Shaping a nanobody against a DUF6314 protein

The target was a DUF6314 domain-containing protein from Rhodobacterales, and the binder was a 118-residue nanobody. All structures and binding effects described here are computational predictions, not measurements.

Target sequence: MLTLADFAGTWRLHRTIEDHLGPPGRFEGVASLRPEGDGLRYREDGVLRLGDGPAMAAHRDYLWHHAGDLIEVRFPDGRPFHAFRPEGCAPGTDHPCGLDLYRVTYDVTAWPAWGTEWVVTGPAKDYRMRSAYRRA

Starting nanobody: EVQLQASGGGLVQPGGSLRLSCAASGITVEYFIMSWYRQAPGKQREVVATIVNDDRIHYQDSVEGRFTISRDMAKNTVYLQMNSLKPEDTAVYFCNARNPYYPSLNYWGQGTQVTVSS

Residues are numbered sequentially along each chain, without an antibody numbering scheme.

The starting design touched the target with all three binding loops. In CDR1, Y31 lay against target P23, L50 and G53, and F32 against target M56. In CDR2, V52, N53, R56 and H58 met the target loops around L21 and P123. CDR3 reached across the strands, where Y101 hydrogen-bonded to target D19 and Y102 to target R15 and E44. Each candidate carried several swaps in the nanobody and was compared with the current lead, initially this design.

Candidate 1. Y31F/Y101M/S104Y was strongly disfavored by the calculation. The model could not place it reliably, so its new contacts are unknown. Y101 had nestled among target I17, L50, Y127 and M129 while hydrogen-bonding to D19. Methionine offers neither a ring nor a hydroxyl, a plausible cost, though the other swaps may have contributed. The starting design remained the current lead.

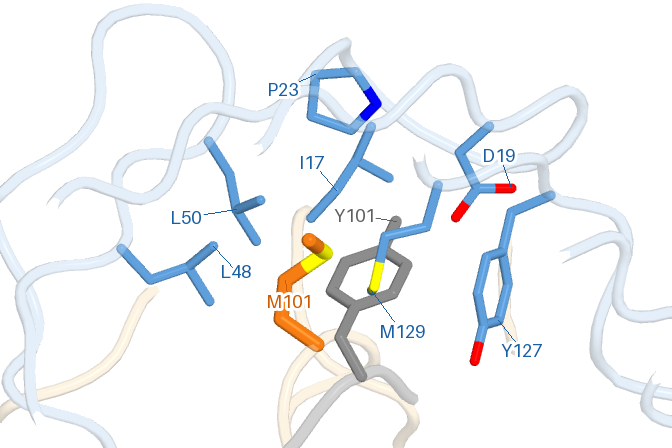
Y101M laid onto the earlier pose near target I17, D19 and Y127, with the old side chain gray, the new one orange and target residues blue. The close-ups each come from a single predicted structure, whose polar contacts are dashed; the description keeps to bonds found in a majority of the models.

Candidate 2. With Y102L/S104D/L105R, predicted affinity decreased sharply, and again no dependable pose emerged. Leucine cannot make the hydrogen bonds that Y102 had made to target R15 and E44. Arginine also put a charge where L105 had rested against the nonpolar target residues M56 and A58. Either could explain the result, and the swaps were dropped.

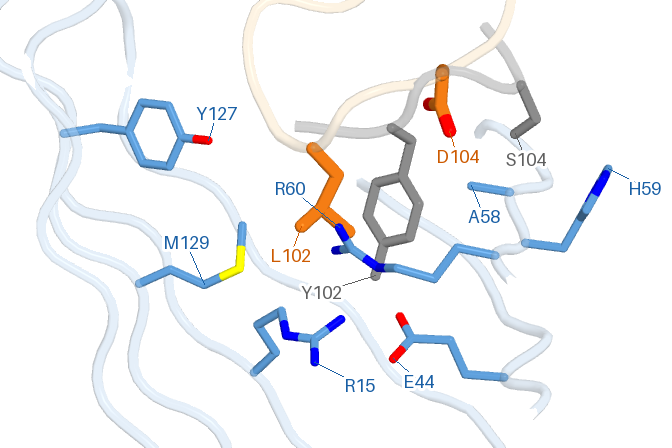
Y102L and S104D laid onto the earlier pose near target R15, E44, H59 and R60.

Candidate 3. H58S/N99Y/L105I was predicted to destabilize the complex substantially. Y99 and I105 both gained nonpolar contact with target L48, but the short S58 lost the histidine's hydrogen bond to the backbone of target P123. The pose shifted, and the nanobody's Y31 left target L50 and G53. The added contact in CDR3 apparently could not repay these losses, and the current lead stood.

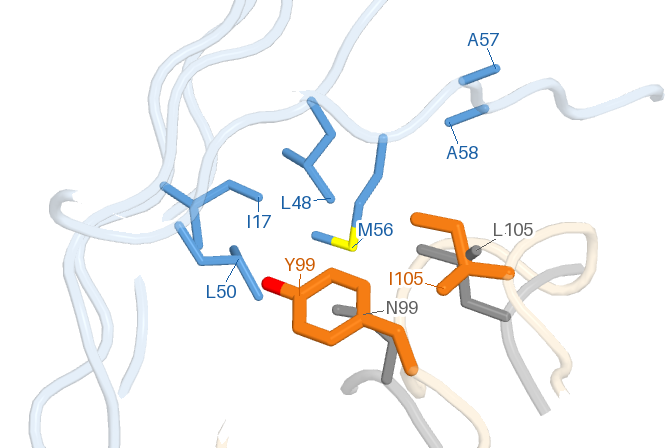
L105I and N99Y beside target L48, L50, M56 and A58.

Candidate 4. Under Y31P/F32R, the modelled interface deteriorated. P31 still touched target P23 and L50 but no longer reached G53, and R32 only grazed target M56, which the phenylalanine had covered. A methionine side chain probably suits an aromatic neighbor better than a charged one. Neither CDR1 swap was kept.

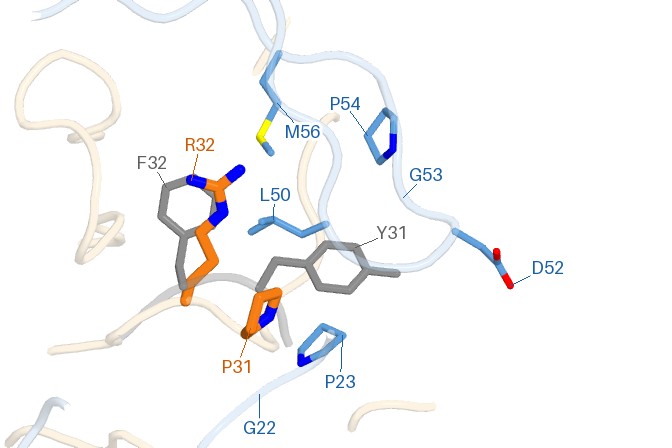
Y31P and F32R near target P23, L50, G53 and M56.

Candidate 5. With P100A/S104N, predicted affinity increased. S104 had hydrogen-bonded to the backbone of target H59, and N104 kept that bond while adding one to the backbone of A57. An amide can both donate and accept hydrogen bonds, which suits exposed strand backbone. A100 stayed against target K125 but lost the proline's backbone bond to Y127, while the nanobody's R56 gained a bond to target G122. The credit cannot be divided between the swaps, and both entered the new current lead.

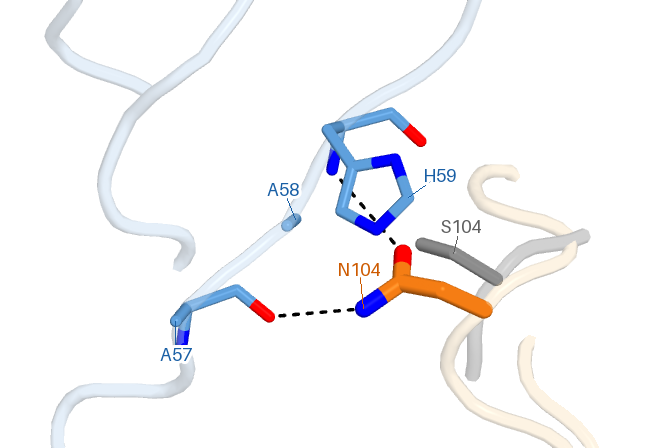
S104N alongside target A57, A58 and H59.

Candidate 6. Y31M/A100Y made the modelled interface deteriorate severely. M31 kept contact with target P23 and L50 but not G53. Y100 reached further than alanine, touching target Y127 and bonding to the backbone of A124. However, the nanobody's R56 and H58 lost their bonds to target G122 and P123, respectively. The larger residue may have disturbed the neighboring CDR2, and the pair was discarded.

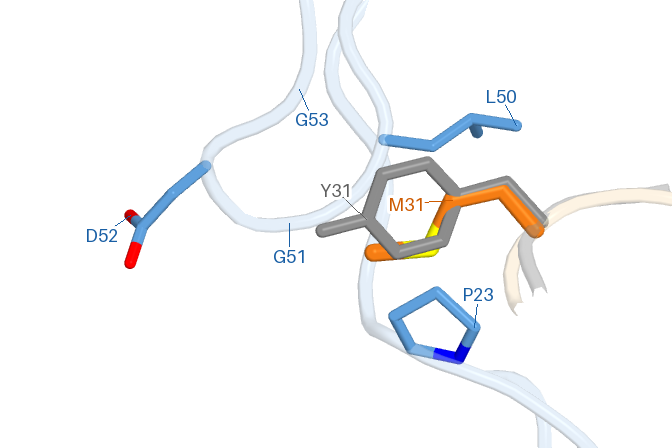
Y31M near target P23, L50 and G53.

Candidate 7. The calculation strongly disfavored R56L/N99F. L56 still lay against target L21, but its hydrocarbon side chain could not replace the arginine's bonds to the backbone of G122 and P123. Although F99 settled against target L48, the pose moved, CDR1 lost contact with target P23 and M56, and the nanobody's R98 came close to the similarly charged target K125. The current lead was unchanged.

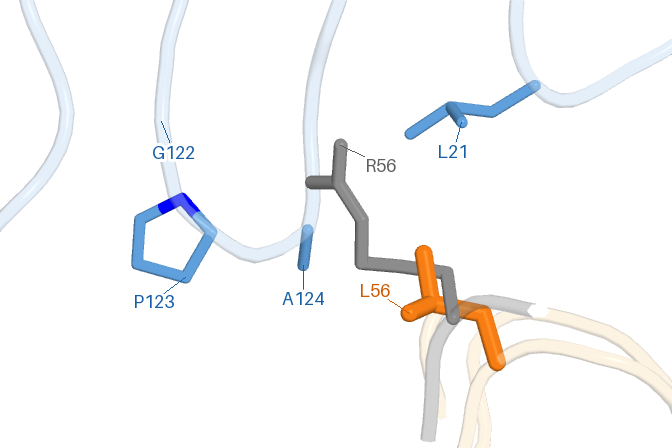
R56L beside target L21, G122, P123 and A124.

Candidate 8. R56N/N99S/N104R was predicted to destabilize the complex. N56 was polar but seemingly too short, only brushing the loops that arginine had held. R104 bonded to target H59 but gave up the asparagine's backbone bonds along that strand. S99 lost what had been only faint contact with target L48 and L50, so positions 56 and 104 seem the likelier causes. None of these swaps was carried forward.

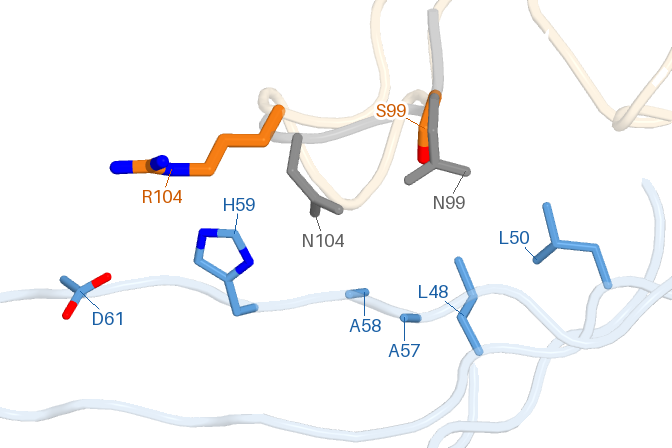
N104R and N99S near target L48, L50, A57 and H59.

Candidate 9. Y31F/Y101M/L105S brought a large decrease in predicted affinity. As in candidate 1, which shared the first two swaps, the model found no convincing placement. This time the nanobody also lost the leucine that had rested against target M56. The repeat casts suspicion on the shared swaps without separating them, and the current lead stayed.

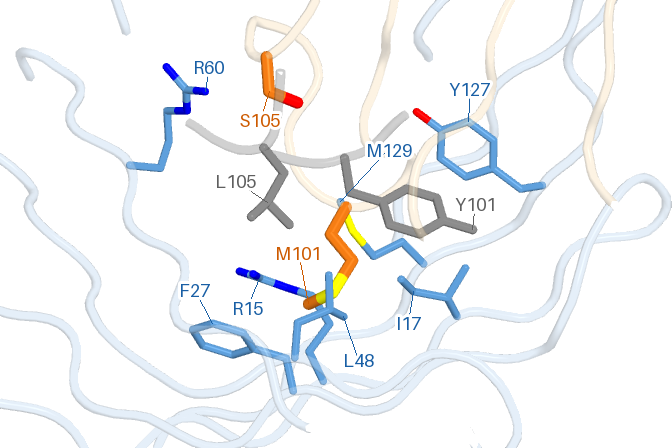
Y101M and L105S with target I17, L48, R60, Y127 and M129.

Candidate 10. I33P/A100I was heavily disfavored by the calculation. I33 had only skimmed target A124, and P33 made no lasting contact. I100 added contact with target Y127, yet the nanobody's V52 left target A124 and R56 lost its bond to target G122. As in candidate 6, more bulk at position 100 came with losses in CDR2, although proline may also have strained the backbone. Both swaps were set aside.

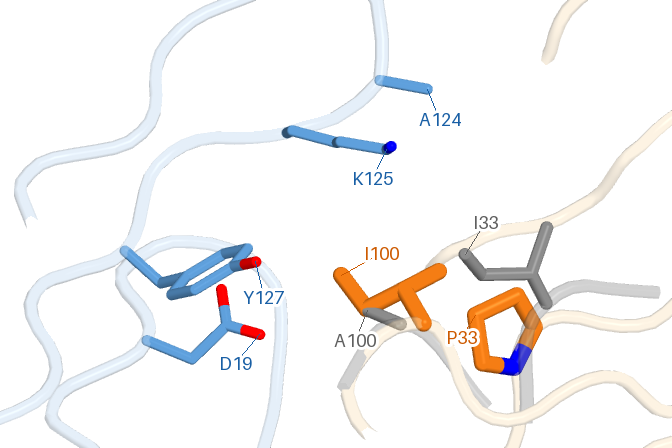
A100I and I33P near target A124, K125 and Y127.

Candidate 11. With F32S/Y101I/Y102F, the modelled interface deteriorated greatly. F102 kept most of the tyrosine's nonpolar contacts but, lacking a hydroxyl, lost the bonds to target R15 and E44. I101 lost the bond to target D19 and contact with L48 and L50, while S32 let go of target M56. The result suggests that nonpolar bulk alone is not enough in CDR3, though the CDR1 loss clouds that reading. The current lead held.

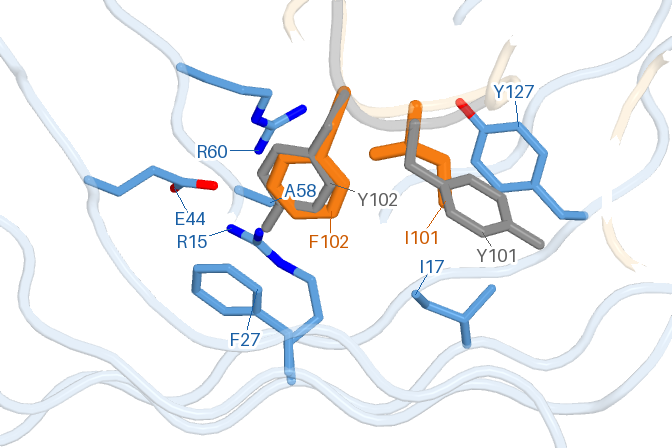
Y102F and Y101I among target R15, I17, F27, E44 and Y127.

Candidate 12. Predicted affinity fell steeply with V52A/R56N. A52 no longer reached target L21 or A124, and N56 touched A124 without the arginine's backbone bonds. The neighboring N53 in the nanobody also lost its bond to target L21. Shortening both side chains appears to have loosened much of CDR2, and neither swap was kept.

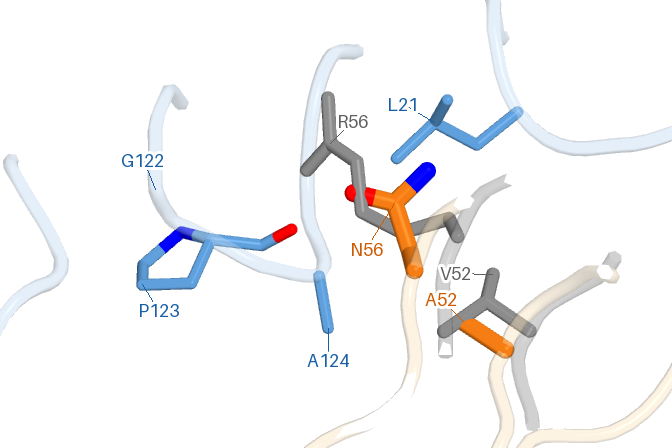
R56N and V52A near target L21, G122, P123 and A124.

Candidate 13. V52P/R56N/N104R was predicted to destabilize the complex severely. Its pose was too uncertain for contacts to be read. R56N and N104R had already accompanied lost backbone bonds in candidate 8, and proline may additionally have distorted CDR2 where V52 had met target L21 and A124. The current lead remained in place.

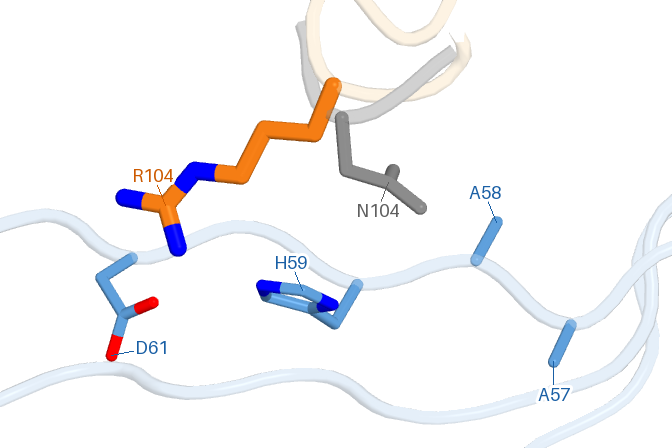
N104R with target A57, A58, H59 and D61.

Candidate 14. Y31W/R56Q/A100E was disfavored by a wide margin in the calculation. E100 formed a salt bridge with target K125 and hydrogen bonds to the target's own Y102 and Y127, while W31 kept contact with target P23 and L50. But Q56 lacked the arginine's backbone bonds, the nanobody's V52 lost its contacts, and H58 lost its bond to target P123. An attractive charge pair apparently did not offset a weakened CDR2, so these swaps were dropped.

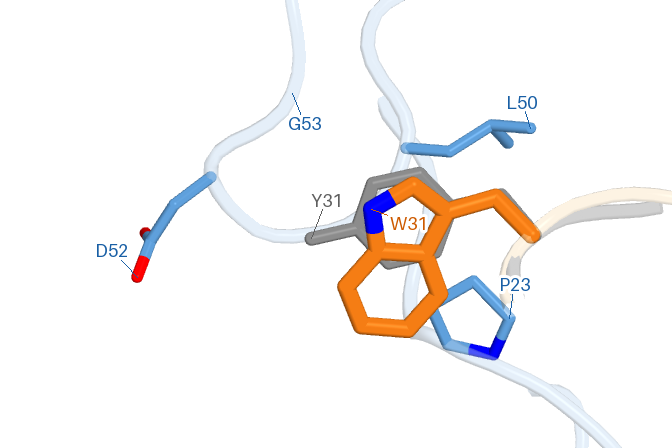
Y31W near target P23, L50, D52 and G53.

Candidate 15. N99P/N104S decreased predicted affinity. The restored serine bonded to the backbone of target H59 but not A57, and P99 only grazed target L50. The nanobody's Y101 also lost its bond to target D19. This fits a preference for asparagine at position 104, although proline may have reshaped CDR3. The current lead was retained.

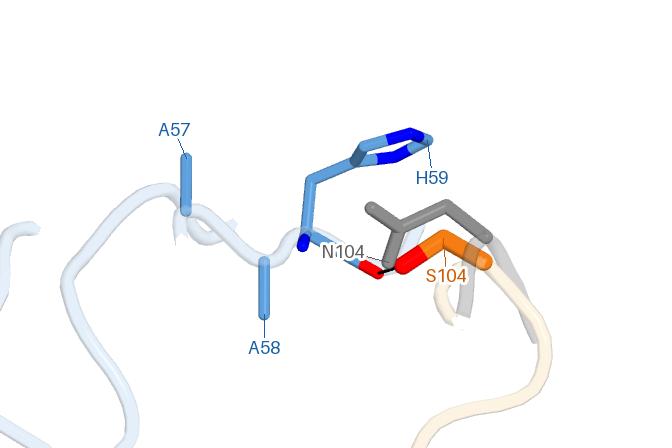
N104S alongside target A57, A58 and H59.

Candidate 16. T28I/Y31H/P103A was predicted to stabilize the complex. T28 had made no persistent contact, whereas I28 rested against target P54, a natural nonpolar pairing. H31 gave up target G53 but kept P23 and L50, and added a hydrogen bond to the L50 backbone. A103 lost the proline's contact with target R60, and the nanobody's A100 left target K125. The CDR1 gains plausibly outweighed these losses, though no swap was tested alone. All three entered the current lead.

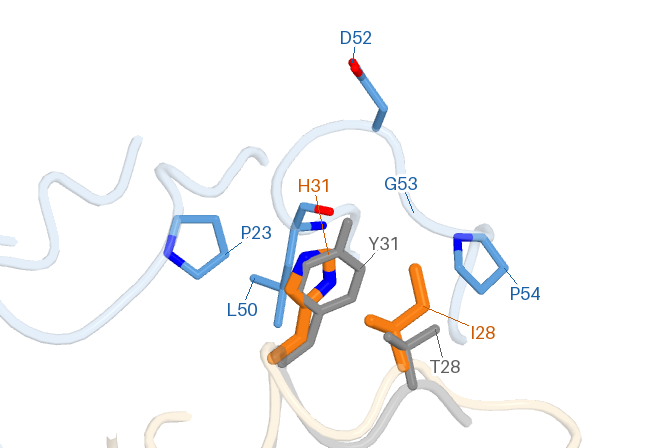
Y31H and T28I near target P23, L50, G53 and P54.

Candidate 16 was the best design overall, carrying T28I/Y31H/P100A/P103A/S104N. The calculation strongly favored it over the starting design, and its interface was modelled with confidence.

Final nanobody: EVQLQASGGGLVQPGGSLRLSCAASGIIVEHFIMSWYRQAPGKQREVVATIVNDDRIHYQDSVEGRFTISRDMAKNTVYLQMNSLKPEDTAVYFCNARNAYYANLNYWGQGTQVTVSS

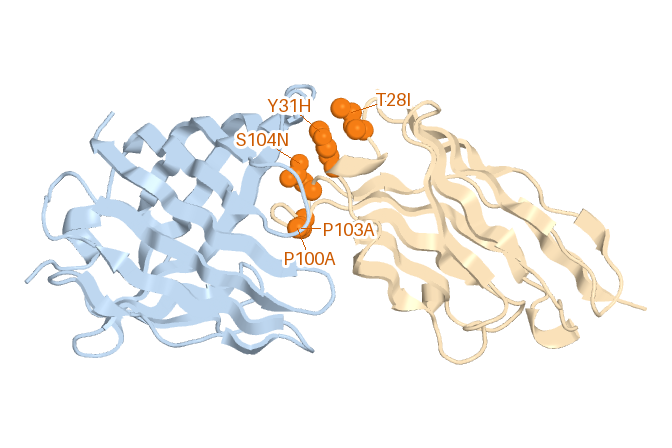
The final complex, with the target pale blue, the nanobody pale orange and the side chains that differ from the start as orange spheres.

What this target wants from a binder has to be inferred from swaps made in groups. In CDR3, the predictions favor tyrosines at 101 and 102, whose rings cover the strands while their hydroxyls can reach target D19, R15 and E44. They also favor asparagine at 104 for the backbone of target A57 and H59, a small residue at 100, and leucine at 105 against target M56.

In CDR2, the predictions favor the long reach of R56 toward the backbone of target G122 and P123, supported by H58, N53 and the nonpolar V52. In CDR1, they favor isoleucine at 28 against target P54, histidine at 31 to bond with the backbone of target L50, and phenylalanine at 32 against target M56.

The predictions argue against replacing either of those CDR3 tyrosines, shortening R56, enlarging position 100 or putting aromatic rings at 99. Across these candidates, new contacts generally failed to improve the modelled interface when they came with the loss of CDR2's hydrogen bonds to the target backbone.